# Redesigning a minibinder against a MarR family regulator

Our target is a MarR family DNA-binding transcriptional regulator from Bacillota.

Here is its sequence: MPSSRKGASRKDEEKLTEHNTCDFENEFTMLQCKLVAEHNRFNVEGITSAQYNILDLLATNGAKTTRELADSIHTTLSAISKLTKKLIDKNMITQTRDTHDRRYMYHEITEQGHAFLQKAAISRHGIMNRIRDGLSDDELRQFANLCGKINQSLTGNME

And here is our starting minibinder, 65 residues long: NDDDDDDDDEEVKIAQEKVNFMYAQEEMLEITAILYKSGAINEKQVIRLLNLLEKVKKEFEKAVQ

Here is the predicted structure of the unmutated complex.
């Protein structure tokens, strides 16, 4: 709707104070912290969010070495080896030595790993569903209106 | 019962925190996209939220190095 892009009058938006700007940024950041905590609590059949992410990377991108996985997550080879050990033990991935360069080990998702991803996807995405269910359409509109007021305040005078 | 060795390991804990943060970032981007598609925010406001997310990401990276 073209009218929505015009938003509230500039005078109304310029009445936001620095206190209101700090409150919004604090709440936005706090929401992010709460999302991190939700992922920290993720555990489906003994698999954490980090292990889920490894499965998802392999399902999407195909076989990966330990280094390629470590690069994708920005972590150490040691951490990846430890995280993948449980996935191997649960038959969700396999390790295969490179036939051309035997120094490299590739991880590949199994059919059981694929089945797990399908089963866990509801839990994995349920966090966003709870967020959407926790806010009404009016509350989402109010959130966006506040973002607009803060944005206008940061680009103009606060009067 | 697979014992909690992985959970106690410092490198594993840091890796898990990084993945958890990455997922939270993706969800904050999804929220931003929902607001934009609904017409509730404009392109300038999207850019400002993206800059805020990037600032938080840099602070997180400093905290876990």
């Amino acid at each position: 709707m073209p009218s929505s892009r015009k938003g509230a009058s500039r005078k109304d938006e310029e009445k936001l104070t620095e206190h209101n700007t700090c409150d919004f940024e604090n709440e936005f950041t706090m929401l992010q912290c709460k999302l991190v905590a939700e992922h920290n609590r993720f555990n489906v059949e003994g698999i954490t969010s980090a292990q889920y992410n490894i499965l998802d990377l392999l399902a999407t991108n195909g076989a990966k070495t330990t280094r390629e996985l470590a690069d994708s997550i920005h972590t150490t080879l040691s951490a990846i080896s430890k995280l993948t050990k449980k996935l191997i033990d649960k038959n969700m991935i396999t390790q295969t030595r490179d036939t051309h360069d035997r120094r490299y080990m590739y991880h590949e998702i199994t059919e059981q790993g694929h089945a797990f991803l399908q089963k866990a996807a509801i839990s994995r995405h349920g966090i966003m569903n709870r967020i959407r269910d926790g806010l009404s359409d009016d509350e989402l509109r109010q959130f966006a209106n506040l973002c607009g007021k803060i944005n206008q305040s940061l680009t103009g005078n606060m009067e | 019962n697979d014992d909690d060795d992985d959970d106690d390991d410092e490198e594993v804990k840091i890796a898990q925190e990084k993945v958890n943060f990455m997922y939270a970032q993706e969800e904050m981007l999804e929220i931003t996209a929902i607001l934009y598609k609904s017409g509730a925010i404009n392109e300038k406001q999207v850019i400002r939220l993206l800059n805020l997310l990037e600032k938080v990401k840099k602070e997180f990276e400093k905290a876990v190095q």

Every structure and every effect on binding I describe comes from prediction, not from a laboratory test.

## Round 1: M28K

When we model M28K, the complex with the target is severely destabilized. Met28, on the binder's first helix, nestles among the target's Phe28, Leu31, Gln32 and Leu35. With lysine there, the binder can no longer be placed reliably. That patch is mostly hydrophobic, so the likely cost is burying a charge. The starting design remains our reference, the design to beat.

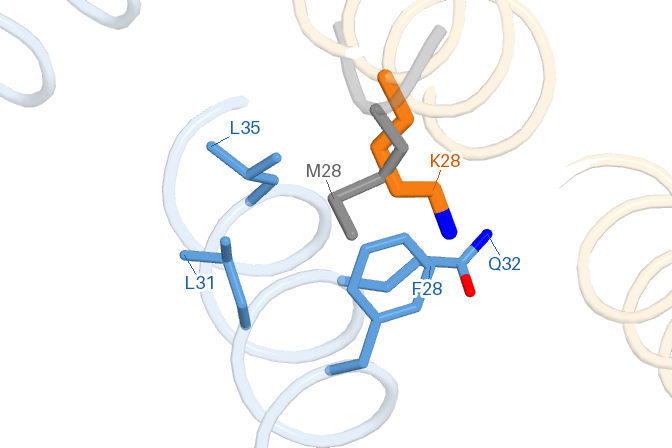
M28K laid onto the earlier design's pose, with the old side chain gray, the new one orange, and target Phe28, Leu31, Gln32 and Leu35 blue. Here and below, any dashes link polar atoms that lie close in one sampled model; a bond that most other predictions lack is treated as absent in the text.

## Round 2: I34M/S38A/E61D

I34M/S38A/E61D on the binder: predicted binding goes up against the reference. None of the original residues holds a steady contact. On helix 1, Met34 now brushes target Met128, Ile131 and Arg132, and Ala38 makes a backbone hydrogen bond to target Arg141. Asp61, on helix 2, stays out of the interface. The added contacts plausibly help, but we cannot credit any single mutation. All three carry forward.

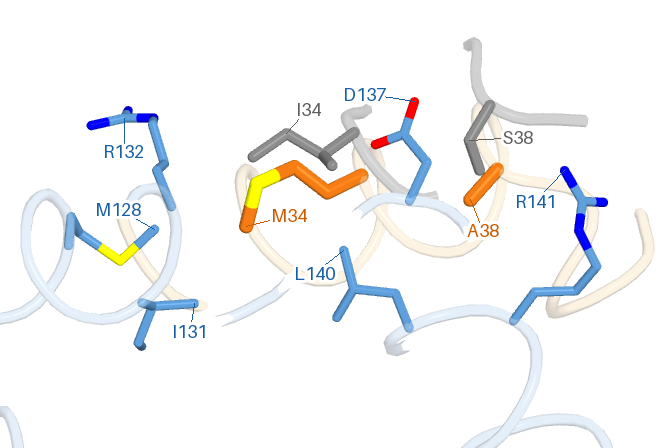
I34M and S38A, with target Met128, Ile131, Arg132 and Arg141.

## Round 3: E27M

Let me flag E27M: probably far looser than the reference, by prediction. Glu27, on helix 1, lies against target Leu35, His39 and Met128, hydrogen bonding to that histidine and forming a salt bridge with target Arg124. Methionine leaves us without a trustworthy binding arrangement. I infer that hydrophobic bulk cannot replace the carboxylate's polar interactions, and we keep Glu27.

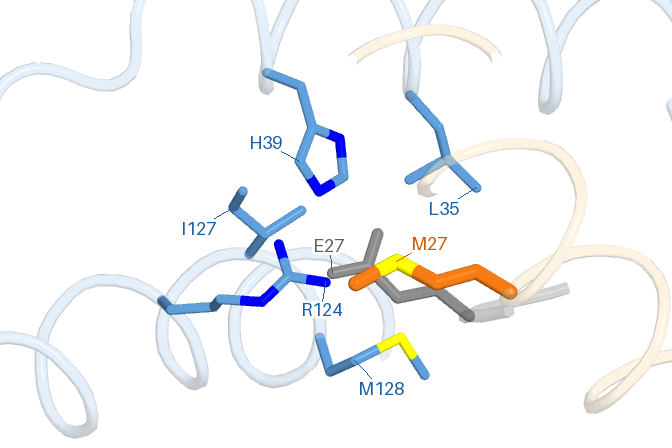
E27M, with target Leu35, His39, Arg124 and Met128.

## Round 4: A15L/A40P/L52F

Our model suggests that A15L/A40P/L52F greatly hinders recognition of the target. In the reference, Ala15 on helix 1 meets target Thr75, Ala40 in the loop meets target Arg141 and Ala144, and Leu52 on helix 2 meets target Glu25. The variant finds no convincing placement. Larger side chains may crowd the interface, or proline may distort the loop; we cannot tell which. None is kept.

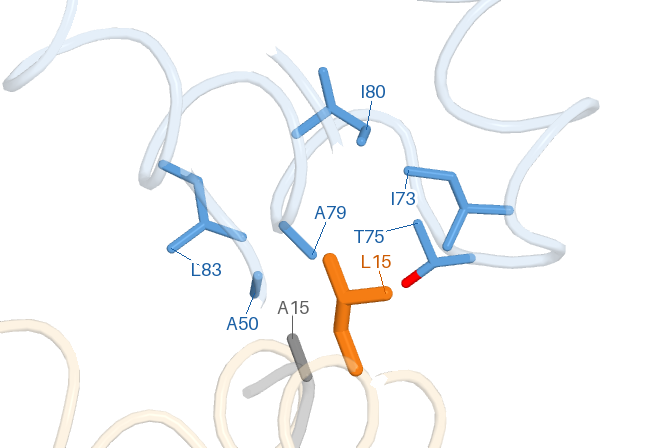
A15L, with target Ile73, Thr75, Ala79 and Leu83.

## Round 5: D4A/D7F/F21W

We would expect the D4A/D7F/F21W variant to bind about as tightly as the reference. All three sit on helix 1. Position 4 has no steady contact either way, and position 7 loses its faint touch on target Thr48 and Lys86. Trp21 presses more fully against target Gln32 and Val36 than phenylalanine does, but binder Ile31 loses target Leu31. These changes may cancel, and the reference stands.

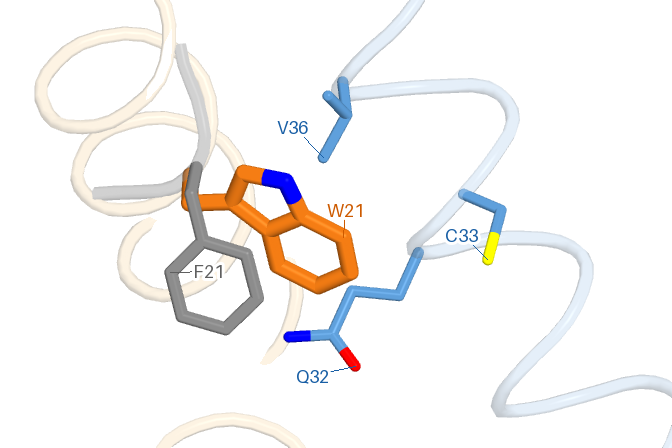
F21W, with target Gln32, Cys33 and Val36.

## Round 6: M28E/R48S

When we model M28E/R48S, the complex is destabilized. Glu28 keeps target Phe28, Gln32 and Leu35 and hydrogen bonds to the Gln32 backbone, but loses target Leu31. On helix 2, Ser48 offers a hydrogen bond to target Glu25 where arginine makes a salt bridge. Charge in the hydrophobic patch would echo round 1, although the lost ion pair could also matter. We keep neither mutation.

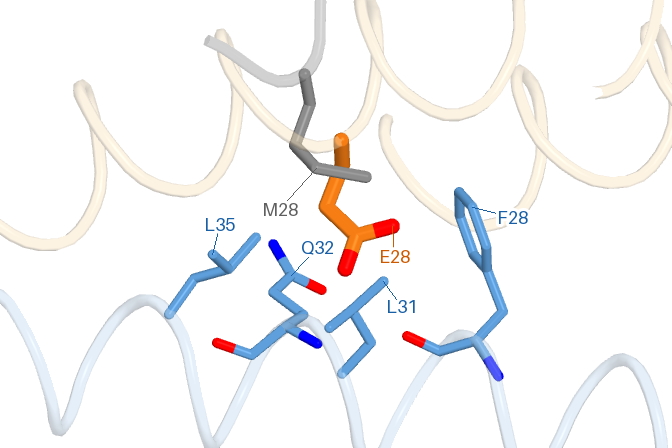
M28E, with target Phe28, Leu31, Gln32 and Leu35.

## Round 7: E11A/E27D

E11A/E27D on the binder: computed binding goes down against the reference. On helix 1, Ala11 gives up a hydrogen bond to target Ser78 and a salt bridge to Lys82, merely grazing target Thr75, Thr76 and Ala79. The shorter Asp27 still reaches target His39 and Met128, but loses Leu35 and the Arg124 salt bridge. Either lost ion pair could explain the drop, and both glutamates stay.

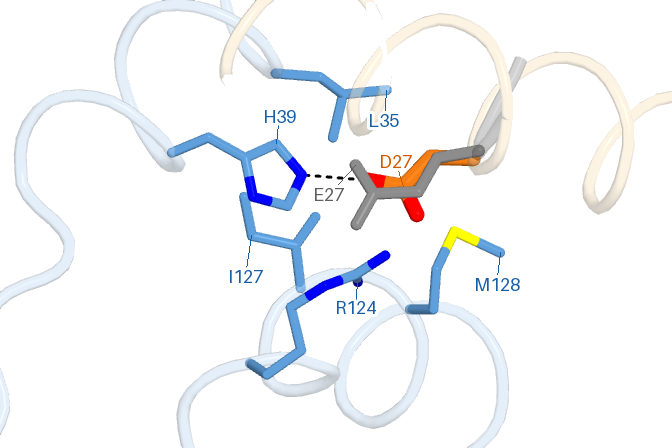
E27D, with target Leu35, His39, Arg124 and Met128.

## Round 8: D7S/L52Q

Next I flag D7S/L52Q, whose predicted binding is probably indistinguishable from the reference. Ser7 sheds marginal contacts with target Thr48 and Lys86. Gln52 rests against target Glu25, as leucine does, and adds a hydrogen bond to Thr29, while binder Ala38 picks up target Leu140. A new hydrogen bond need not pay, perhaps because it replaces bonds to water. The reference is unchanged.

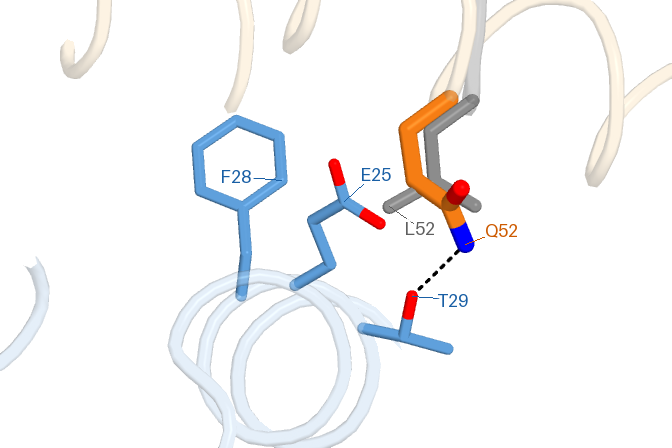
L52Q, with target Glu25, Phe28 and Thr29.

## Round 9: L49W

Our model suggests that L49W hinders recognition of the target. Leu49, on helix 2, sits against target Phe24 and Phe28. Tryptophan keeps both and reaches target Phe143 too, yet binder Ile31 loses target Leu31. The big ring may disturb the surrounding fit, although that same contact disappears without net cost in round 5, so the contacts don't fully explain this. Leucine stays.

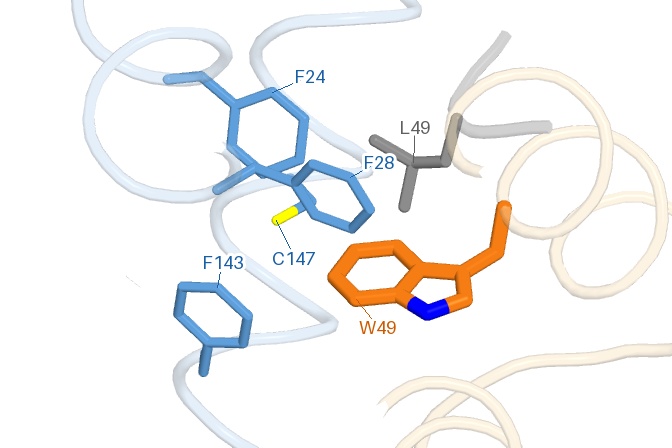
L49W, with target Phe24, Phe28 and Phe143.

## Round 10: N20H

We would expect N20H to hold the target about as tightly as the reference does. On helix 1, histidine preserves asparagine's packing with target His39 and Asn40, but not its hydrogen bond to Asn40. The salt bridge from binder Glu11 to target Lys82 also drops out. Apparently neither interaction is indispensable here. With nothing gained, we retain Asn20.

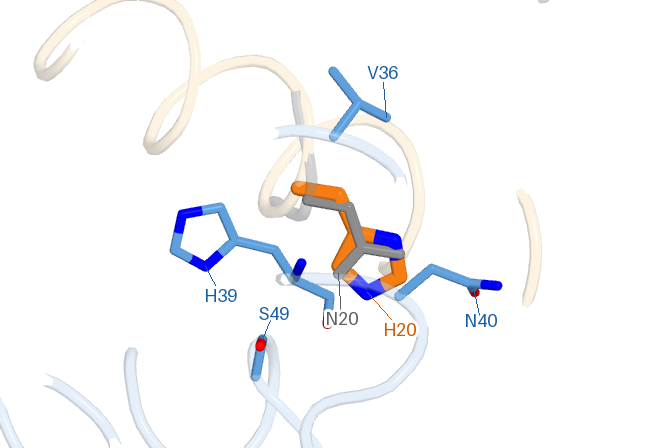
N20H, with target Val36, His39, Asn40 and Ser49.

## Round 11: M22W/M28R

When we model M22W/M28R, the complex is strongly destabilized, and no dependable binding geometry emerges. In the reference, Met22 on helix 1 only skims target Asn53, whereas Met28 occupies the hydrophobic patch. I suspect the arginine, since every variant with a charge at binder position 28 has suffered, but the tryptophan could contribute. Both are dropped.

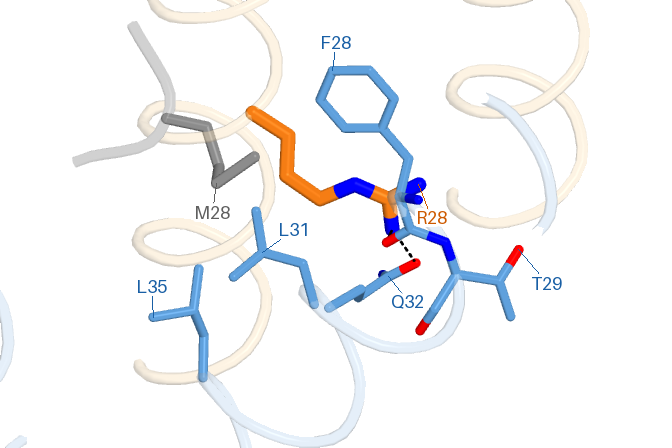
M28R, with target Phe28, Leu31, Gln32 and Leu35.

## Round 12: V56R

V56R on the binder: predicted binding rises above the reference. Val56, on helix 2, hardly reaches target Gln32. Arginine lies along target Thr29 and Gln32 and hydrogen bonds to the latter. This lone mutation earns the credit, probably because a long side chain with a polar tip spans a gap that valine cannot. Arg56 joins the reference.

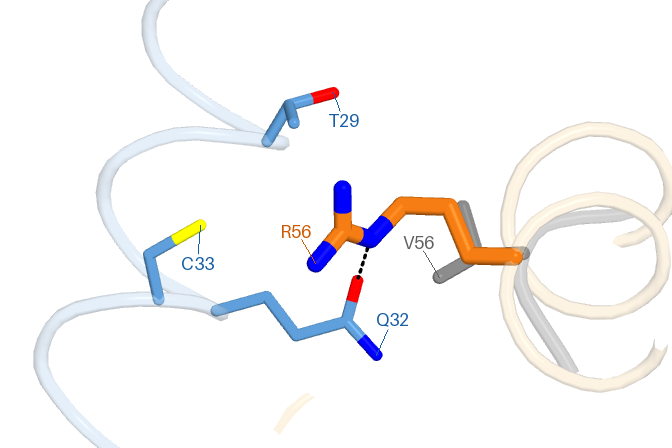
V56R, with target Thr29, Gln32 and Cys33.

## Round 13: E11D/Q25H

Let me flag E11D/Q25H: probably tighter than the reference, as modeled. Asp11 keeps the salt bridge with target Lys82 and trades the hydrogen bond to Ser78 for packing against Ala79. His25, also on helix 1, touches target Gln32 as lightly as glutamine does. Meanwhile, binder Tyr23 loses target Ser49, and binder Glu27 loses its salt bridge to target Arg124. These contacts don't readily explain the gain. Both mutations carry forward.

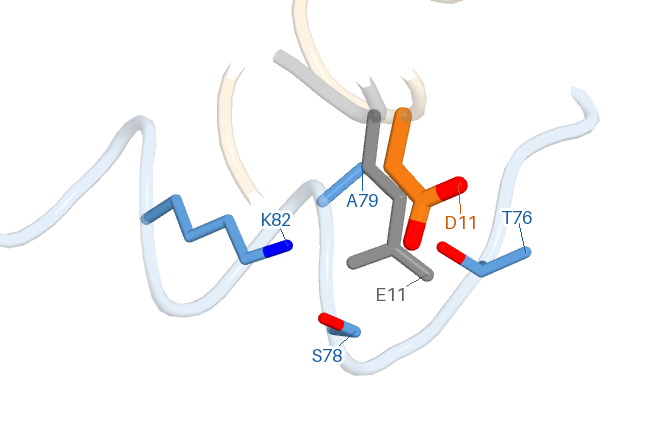
E11D, with target Ser78, Ala79 and Lys82.

## Round 14: D7L/D9S

Our model suggests that D7L/D9S leaves recognition of the target essentially unchanged. Neither aspartate, early in helix 1, has a steady partner in the current reference. Leu7 finds none either, while Ser9 hydrogen bonds to target Lys82 and binder Gln16 gains contact with target Leu83. These additions seem to be worth little, so the reference holds.

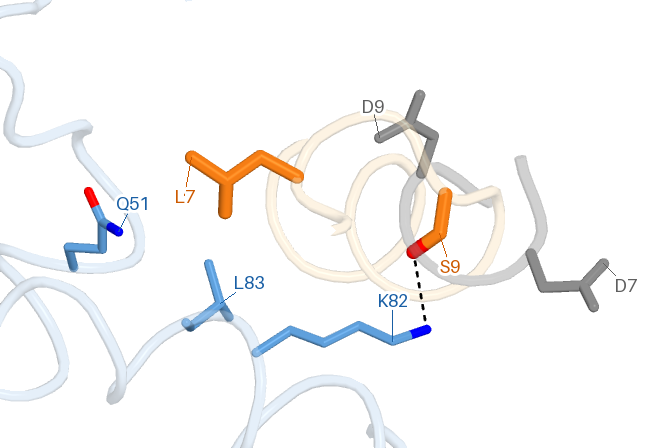
D9S and D7L, with target Gln51, Lys82 and Leu83.

## Round 15: F21S

We would expect F21S to bind far more weakly than the reference. Phe21 makes only glancing contact with target Gln32 and Val36, and serine retains just the touch on Val36. But notice that binder Arg56 also loses its hydrogen bond to target Gln32. The ring may organize that neighborhood or support the binder's fold, which would fit tryptophan being tolerated in round 5. We keep Phe21.

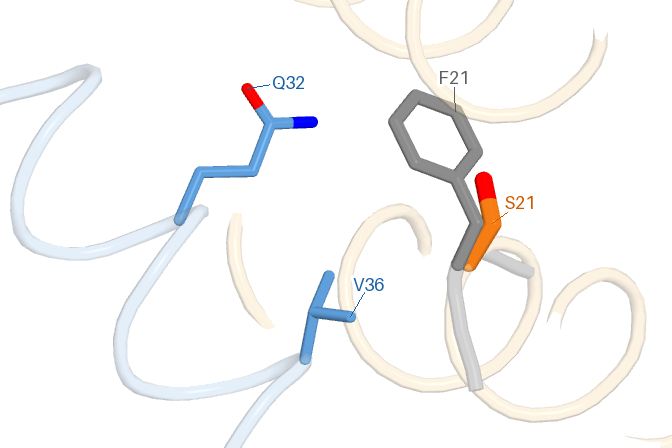
F21S, with target Gln32 and Val36.

## Round 16: N20Q/M22K/R48K

When we model N20Q/M22K/R48K, the stability of the complex is essentially unaffected. Gln20 preserves the contacts with target His39 and Asn40, hydrogen bond included; Lys22 skims target Asn53 as methionine does; and Lys48 maintains the salt bridge with target Glu25. Among shifts elsewhere, binder Glu27 regains target Arg124, while binder Gln16 loses its hydrogen bond to target Thr48. Each replacement seems to do its predecessor's job, and none is adopted.

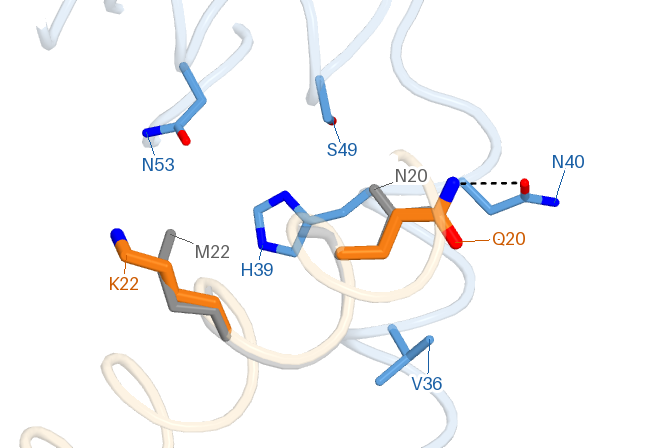
N20Q and M22K, with target His39, Asn40 and Asn53.

## What this target wants from a binder

Our best design is the one from round 13, carrying E11D/Q25H/I34M/S38A/V56R/E61D. It is predicted to bind far better than the start, with a confidently modeled interface.

Here is its sequence: NDDDDDDDDEDVKIAQEKVNFMYAHEEMLEITAMLYKAGAINEKQVIRLLNLLEKRKKEFDKAVQ

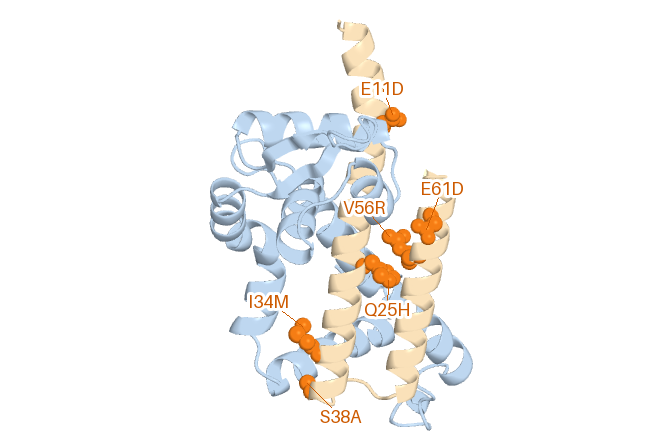
The whole final complex, with the target pale blue, the binder pale orange, and side chains that differ from the start as orange spheres.

The predictions favor a hydrophobic center: binder Met28, Leu49 and Leu53 around target Phe28, extended by binder Ile31 and Met34 against target Met128 and Ile131. Along helix 1, the modeled interface also rests on Val12, Ala15, Val19, Tyr23 and Ala24.

Around that center, they favor polar side chains with suitable reach: binder Glu27 at target His39, Arg56 at target Gln32, an acid at position 11 facing target Lys82, and a positive charge at 48 facing target Glu25. They also favor an aromatic ring at binder position 21, however slight its direct contact. Binder positions 4, 7, 9 and 20 look forgiving of the substitutions tried.

Finally, the predictions advise against a charge at binder position 28, methionine at 27, serine at 21 and tryptophan at 49. Be cautious, too, with extra bulk at 15 or 52, proline at 40 and aspartate at 27, though we have seen those only alongside other mutations.